# Design review: a minibinder against a bacterial archease domain

The target was a bacterial archease domain-containing protein, and the sequence used may represent only one domain of it.

Target sequence: MRQPRHRFGEHTGEVELTVEAPSLAALFEEAARALAELQAEDAGGAPTRSEERITLTSSDRDALLVDWLNELVYHGEVNKCVYADVTVARIDERELEAIVRGREPLAPRTAVKAATWHGLRIRSCDDGVEATVVLDV

The site included a helical stretch running from D62 to V78, the adjacent loop residues S59 and D60, a loop bearing W117 and H118, and strand residues such as K113 and D136. The binder, 72 residues long, met this surface with two helices.

Starting design: SEFERVREQALIRNEILKYQLERQYGLTAETLAELGDSEEDEERARKQRAHLAELAEKIKIASARIEELERQ

Predicted structure:
């Protein structure tokens, strides 16, 4: 099984996020971790400030990924947190249920305005799933 | 206060949704202008239009929620 991983590409006003993982659940977890990493150099150690249960329904998995990241942006704004601690309890092509735990960022980095459909792509293969998503910053 | 927190959350939700809608509207127009003949390109356009409709509905709900809260 491939280990989840991500990488960033930067452009003016945008950050391209590429994520790979062995499953769709792991992909969504890794995308959340990447978003949190972009938002802050969080060293950990701060107590959990917010715990949220997120349930989403979208028309397809492309929409679901965009809605997922944008839900995390929303909760981050409301609770003044970054959400690196994520467990996807259930996911399919249209639905997601996850528990996320947010911490106050020690060193804020990039403010993320939204995840977008620009260049959005999710590919499945026998050994895993890969996605590219562009974030407005 | 709890009322102020709920109101602030609703305003934040609405602001984020409006940004998403405006951004997605532009991206969908670009996709439609750049469509090739492939079924993959057509599917991408359909997905983007469907998501636009979902965003518009969410904004309608969020705006109604804000109006309700402001009447209190």
């Amino acid at each position: 099984m491939r280990q989840p991983r991500h990488r960033f590409g930067e452009h003016t006003g945008e950050v391209e996020l590429t994520v790979e993982a062995p499953s769709l659940a792991a992909l969504f977890e890794e995308a959340a971790r990447a978003l949190a990493e972009l938002q802050a150099e969080d060293a950990g150690g701060a107590p959990t400030r917010s715990e949220e249960r997120i349930t989403l329904t979208s028309s397809d998995r492309d929409a679901l990924l965009v809605d997922w990241l944008n839900e995390l942006v929303y909760h981050g704004e409301v609770n003044k947190c970054v959400y690196a601690d994520v467990t996807v309890a259930r996911i399919d092509e249209r639905e997601l249920e996850a528990i996320v735990r947010g911490r106050e960022p020690l060193a804020p980095r990039t403010a993320v305005k939204a995840a977008t459909w620009h260049g959005l792509r999710i590919r499945s293969c026998d050994d895993g799933v890969e996605a590219t998503v562009v974030l407005d910053v | 206060s709890e009322f102020e927190r709920v109101r602030e959350q609703a305003l934040i939700r609405n602001e984020i949704l409006k940004y998403q809608l405006e951004r997605q509207y532009g991206l969908t127009a670009e996709t439609l202008a750049e469509l090739g003949d492939s079924e993959e390109d057509e599917e991408r356009a359909r997905k983007q239009r469907a998501h636009l409709a979902e965003l518009a509905e969410k904004i309608k709900i969020a705006s109604a929620r804000i109006e309700e809260l402001e009447r209190q």

All structures and binding effects described here were computational predictions, with no experimental measurement behind them. Each candidate was made from, and compared with, the best design at that point, called the template. Substitutions always refer to the binder.

## Helix 1 and the target surface from Y74 to H118

The first candidate carried R23Y. In the template, R23 formed salt bridges with the target's E14 and D136 and also lay against D136. Computed binding went down sharply, and the complex could not be modelled with confidence. Tyrosine has no positive charge to offer these carboxylates, which was the likely cause.

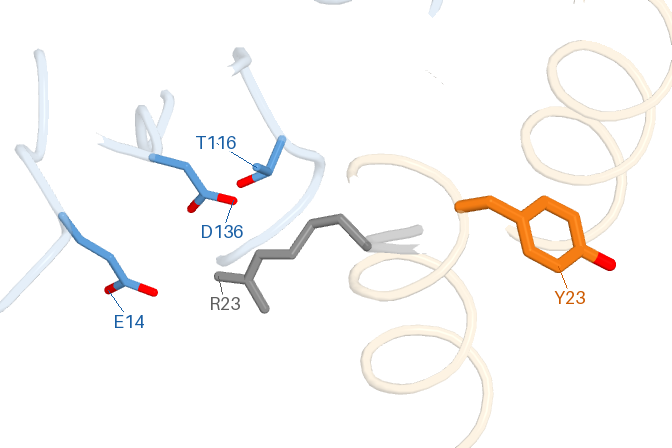
R23Y overlaid on the template's pose near target E14, T116 and D136, with the old side chain in gray, the new one in orange and target residues in blue. Each close-up shows one of several predicted models, with close polar atoms joined by dashes; only those that persist from model to model count as bonds in the text.

L27W enlarged a leucine that rested on the target's W117 and H118. This candidate was a much poorer predicted binder. The tryptophan kept H118 and reached target E14 but no longer touched W117. On helix 2, Q48 also left W117, and H51 lost its contact with target A63 and its hydrogen bond to D67. The bulky ring may have disturbed how both helices sat.

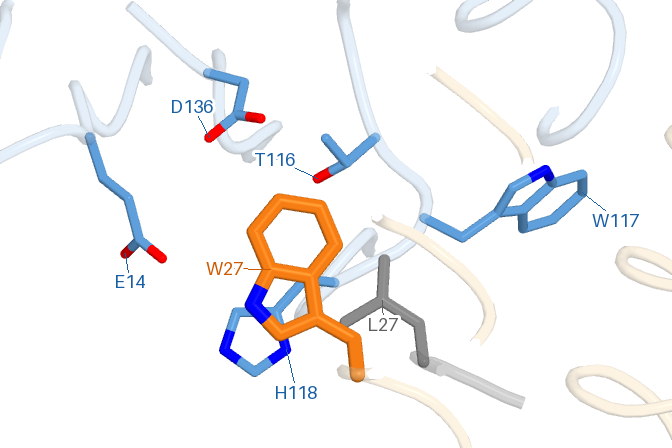
L27W beside target E14, W117 and H118.

R23Y+E39A combined replacement of the arginine paired with target E14 and D136 with a change at a helix 2 glutamate that had no stable target contact. The pair ranked far worse and gave no reliable binding mode. R23Y alone had done the same, so E39A evidently did not compensate.

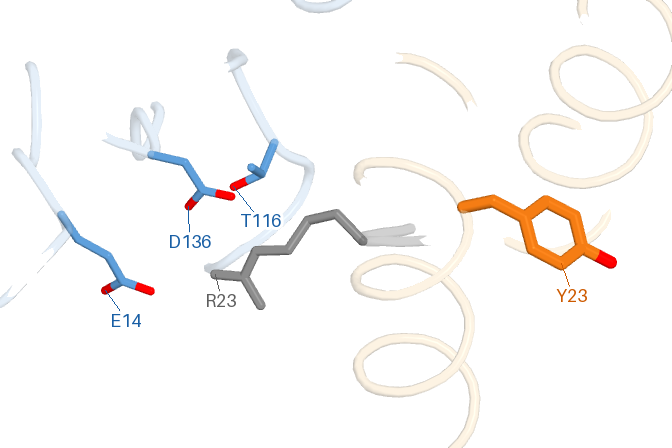
R23Y from the R23Y+E39A candidate, overlaid on the template's pose near target E14, T116 and D136.

R13H altered an arginine that lay against target Y74 and formed a salt bridge with E71. It was predicted to be strongly deleterious. Histidine still touched Y74, but the salt bridge was gone. A shorter, mostly neutral side chain probably could not stand in for arginine next to that glutamate.

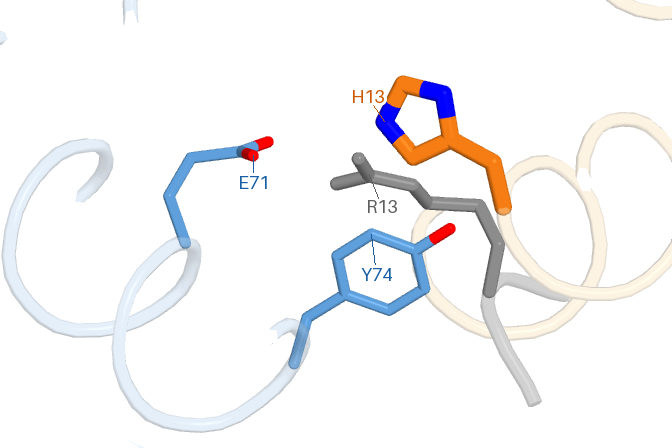
R13H with target E71 and Y74.

E30P changed a helix 1 residue that made no lasting contact with the target. The substitution was predicted to destabilize the complex substantially. Proline made no steady contact either, yet binder L27 and K47 both came off target W117, and E54 lost its hydrogen bond to the backbone of target S59. Proline cannot donate a helical hydrogen bond, so local distortion may have spread to the interface.

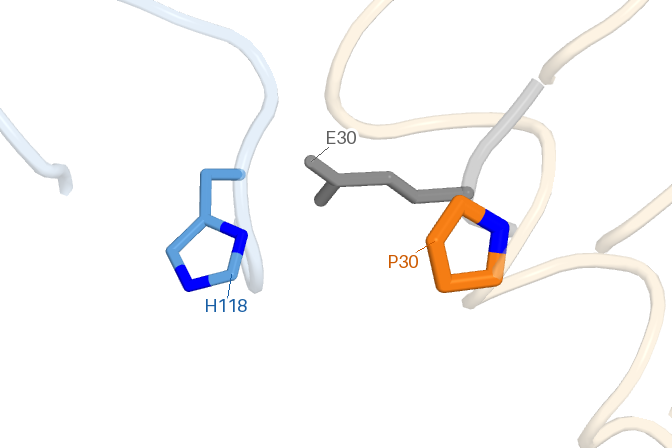
E30P near target H118.

In Q24W+E30M, a glutamine that touched target W117 was replaced together with the non-contacting E30. The result was a far poorer predicted binder whose position on the target was uncertain. A second tryptophan might have crowded W117, but the effects of the two substitutions could not be separated.

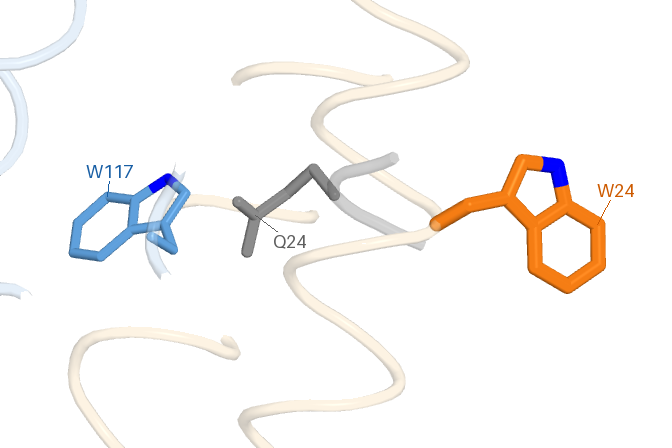
Q24W next to target W117.

L27M exchanged the leucine on target W117 and H118 for a flexible side chain of similar size. Computed binding fell steeply. Methionine retained only H118, while binder K47 and Q48 both lost W117 and K47 also left target D60. As with tryptophan at this position, the W117 contact disappeared, suggesting that leucine's shape mattered more than hydrophobicity alone.

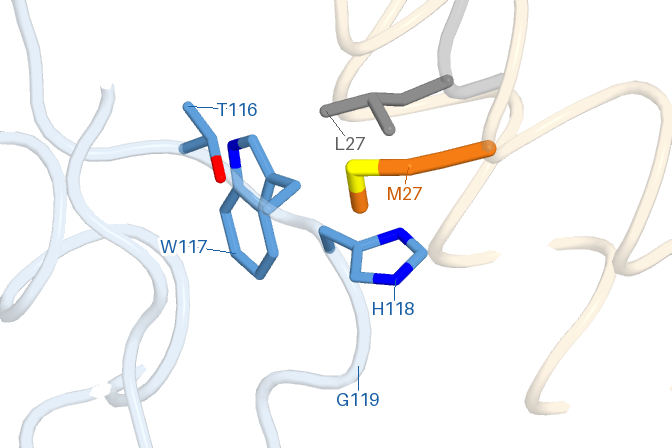
L27M among target T116, W117, H118 and G119.

R23Y+R49E replaced the arginine that bridged to target E14 and D136 and reversed a charge on helix 2, where R49 had no steady target partner. This candidate ranked much worse, with no dependable model of the complex. Losing R23 was probably sufficient, leaving the effect of R49E unknown.

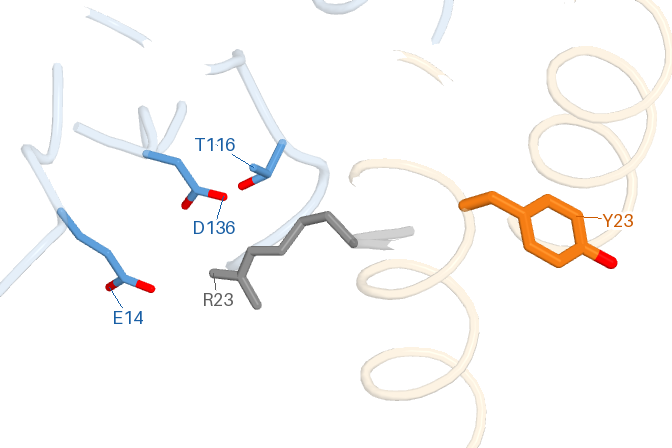
R23Y from the R23Y+R49E candidate, overlaid on the template's pose near target E14, T116 and D136.

R23N put a small polar amide in place of the same salt-bridging arginine. It was predicted to be highly deleterious, and no trustworthy pose emerged. Since asparagine fared like the much bulkier tyrosine, the missing charge and reach seemed a better explanation than crowding.

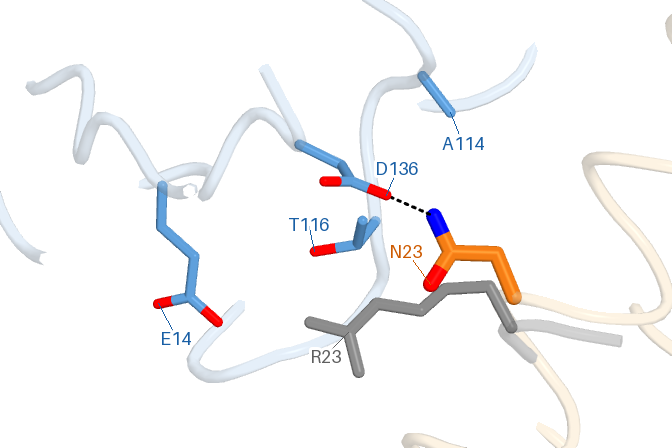
R23N with target E14, A114, T116 and D136.

I12V+E30I shortened an isoleucine that sat on target Y74 and V78 and placed a branched hydrophobic residue at the non-contacting position 30. Computed binding dropped greatly, and the binder's placement became unreliable. Valine may have covered the hydrophobic patch less well, or isoleucine may have suited the helix less well than glutamate. Neither was tested alone.

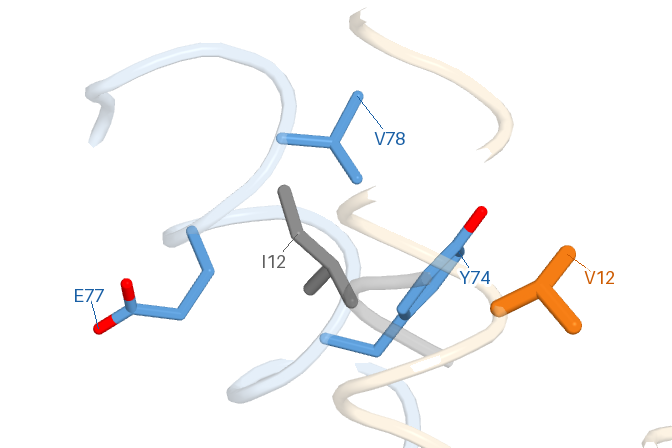
I12V overlaid on the template's pose near target Y74, E77 and V78.

Y19W replaced a tyrosine that lay across target K113, A114 and D136 and hydrogen-bonded to D136. The candidate ranked far below the template and could not be confidently positioned. Tryptophan lacks the hydroxyl and has a wider ring, so it probably could not reproduce tyrosine's fit against the aspartate.

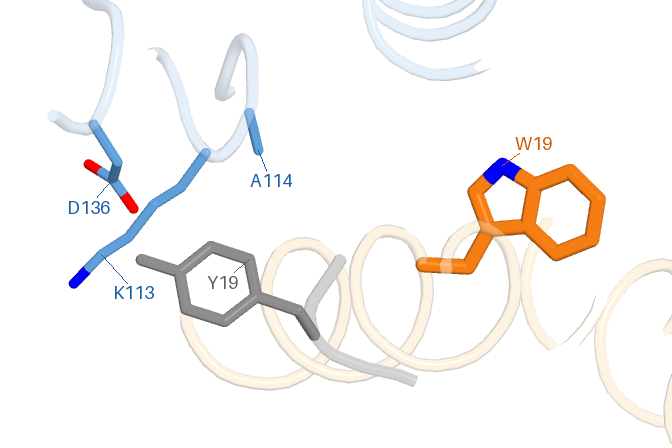
Y19W overlaid on the template's pose near target K113, A114 and D136.

## Polar contacts around S59, D67 and D136

E54P fell within helix 2, where the glutamate hydrogen-bonded to target S59, including its backbone, while sitting close to the like-charged D67. It was predicted to destabilize the complex severely, and no convincing arrangement was found. Any relief of charge repulsion was probably outweighed by the lost hydrogen bonds and by proline's disruption of the helix.

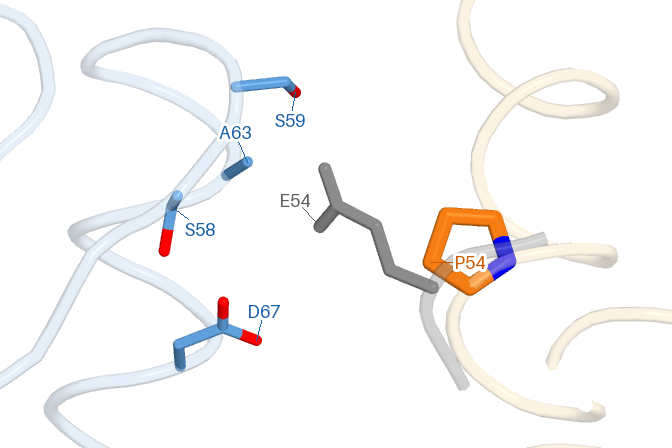
E54P with target S58, S59, A63 and D67.

Y19F removed only the hydroxyl from the tyrosine that contacted target K113 and A114 and hydrogen-bonded to D136. This made a much poorer predicted binder. Phenylalanine held on to K113 alone, and the binder shifted, gaining a few contacts elsewhere but pulling L27 off target W117 and K47 off D60. Together with Y19W, this suggested that the hydroxyl helped to fix the starting orientation.

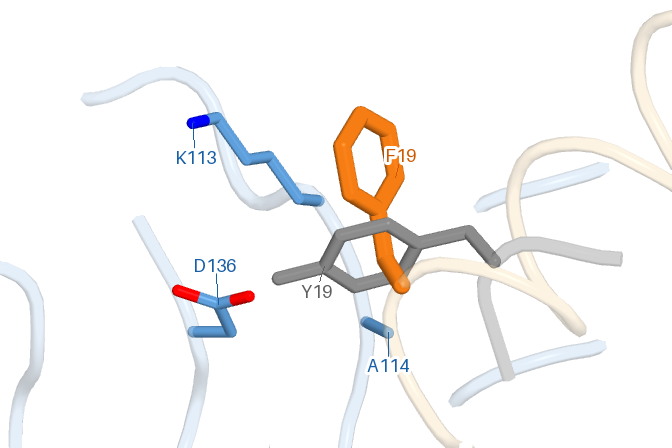
Y19F with target K113, A114 and D136.

K58Y replaced the helix 2 lysine that formed a salt bridge with target D67. Computed binding went down by a wide margin, leaving the pose unresolved. A neutral ring could not maintain that ion pair, and the lysine may also have offset the repulsion between D67 and binder E54.

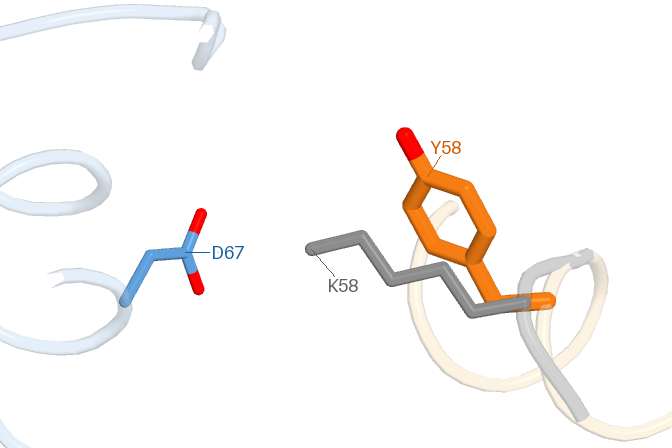
K58Y beside target D67.

L27V+K58I changed both the leucine on target W117 and H118 and the lysine paired with D67. The combination was predicted to be very deleterious and yielded no credible complex. Valine's shorter reach and the loss of the positive charge were both plausible causes, consistent with earlier changes at each position, but their shares were unknown.

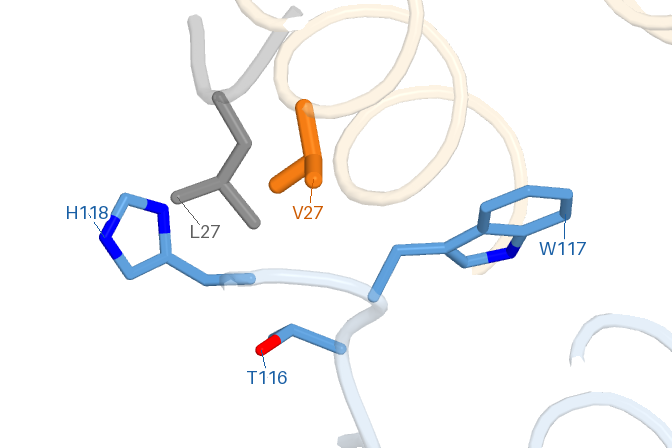
L27V near target T116, W117 and H118.

## The W117 face and its surroundings

Q48M replaced a helix 2 glutamine that rested against target W117. The candidate was a better predicted binder and became the template. Methionine kept the W117 contact, and no other contact changes were seen. It is about as long as glutamine but nonpolar, so it probably lay more favorably on the indole ring without burying a polar amide.

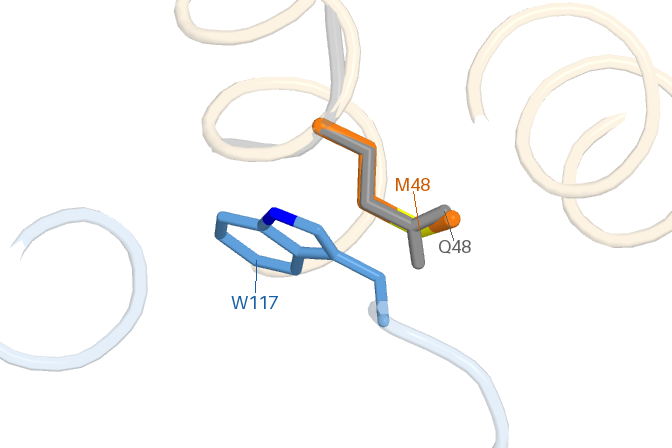
Q48M against target W117.

E42R+A50I, made on the Q48M template, changed two more helix 2 residues: E42 had no stable target contact, and A50 only grazed target S59. Computed binding went up, and both substitutions were carried forward. R42 still had no steady partner and I50 still only brushed S59, but the binder moved on the target. Its Q9 left target V78, and I12 left Y74 and V78. Instead, R13 reached V78 and made a backbone hydrogen bond with Y74, while I16 gained target E77. The new seating may have underlain the gain, although the local contacts did not explain it and neither substitution could be credited alone.

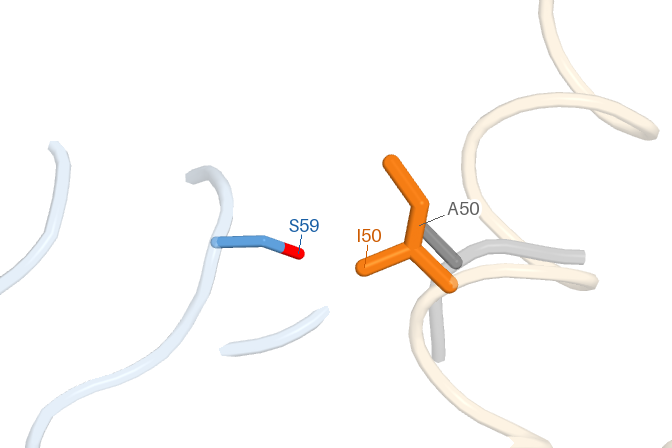
A50I beside target S59.

R44N+E54Q was made on the template carrying all three retained substitutions. There, R44 hydrogen-bonded to the backbone of target L120, and E54 remained near the like-charged D67. The candidate ranked far worse. N44 bonded to target R121 instead, and Q54 only skimmed S59. The binder shifted again, restoring the earlier Q9 and I12 contacts while R13 lost its backbone bond to Y74 and both R13 and I16 left V78. Undoing the newer seating may have been costly, but it was unclear which substitution drove the movement.

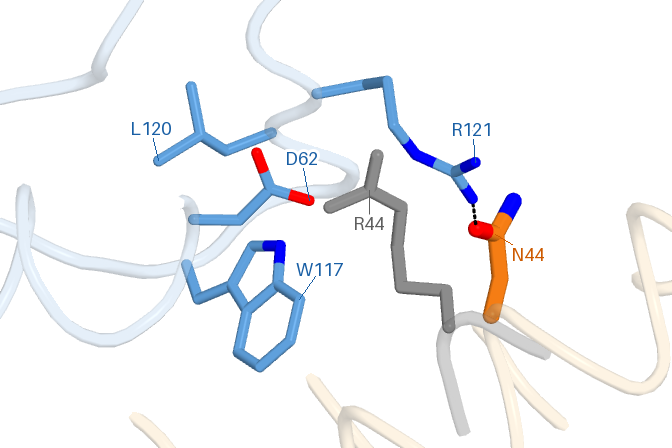
R44N with target D62, W117, L120 and R121.

R23I replaced an arginine that, in this template, formed a salt bridge with target D136 and lay against K113 despite their like charges. The substitution was predicted to destabilize the complex greatly, and no confident structure was obtained. Like tyrosine and asparagine, isoleucine removed the positive charge. Pairing with D136 apparently mattered more than any repulsion from K113.

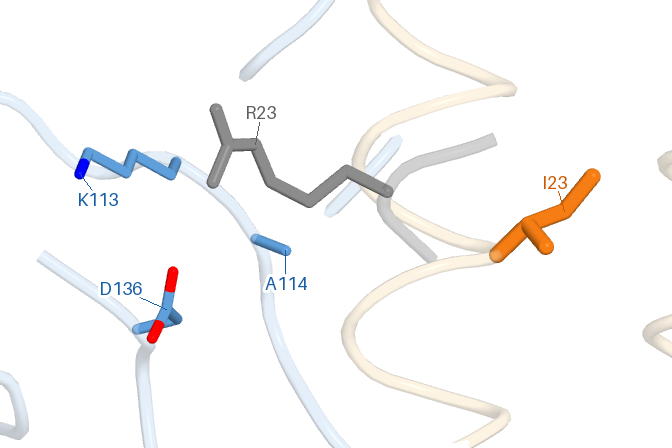
R23I overlaid on the template's pose near target K113, A114 and D136.

## The final complex

The best design overall carried E42R+Q48M+A50I. It ranked far better than the starting design, and its interface was predicted with confidence.

Final design: SEFERVREQALIRNEILKYQLERQYGLTAETLAELGDSEEDRERARKMRIHLAELAEKIKIASARIEELERQ

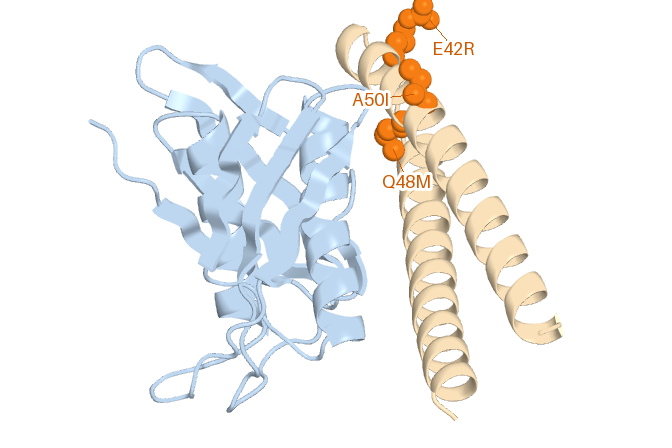
The whole final complex, with the target in pale blue, the binder in pale orange and the side chains that differ from the start as orange spheres.

## What this target wants from a binder

The predictions favored a closely fitting, largely nonpolar surround for target W117. In the final model, binder T28, T31, K47, M48 and H51 all touched it, and methionine in place of glutamine at 48 was the one gain traceable to a single substitution. The target's Y74 and V78 formed a second hydrophobic patch, covered between them by binder R13, I16, L17 and Q20.

The target's acidic residues were best met by positive or hydrogen-bonding side chains: binder R23 at D136, K47 at D62 and H51 at D67. Arginine at 23 had the strongest support, since aromatic, polar and aliphatic replacements all ranked far worse. Binder R44 added a hydrogen bond to the backbone of target L120, although its value was never isolated.

The predictions also favored keeping R13, Y19, L27 and K58, with the caveat that these were tested only in the starting pose. In the final model, L27 had moved to target T116 and D136, and Y19 and K58 were no longer among the steady contacts. R42 and I50 were favored as a pair, for reasons that remained unclear.

The changes to avoid, by these predictions, were prolines within the helices, loss of positive charges facing target carboxylates, and reshaping of the leucine at 27. Neutralizing E54 beside target D67 brought no computed gain in either candidate that included it, and even conservative substitutions such as L27M and Y19F carried large predicted costs.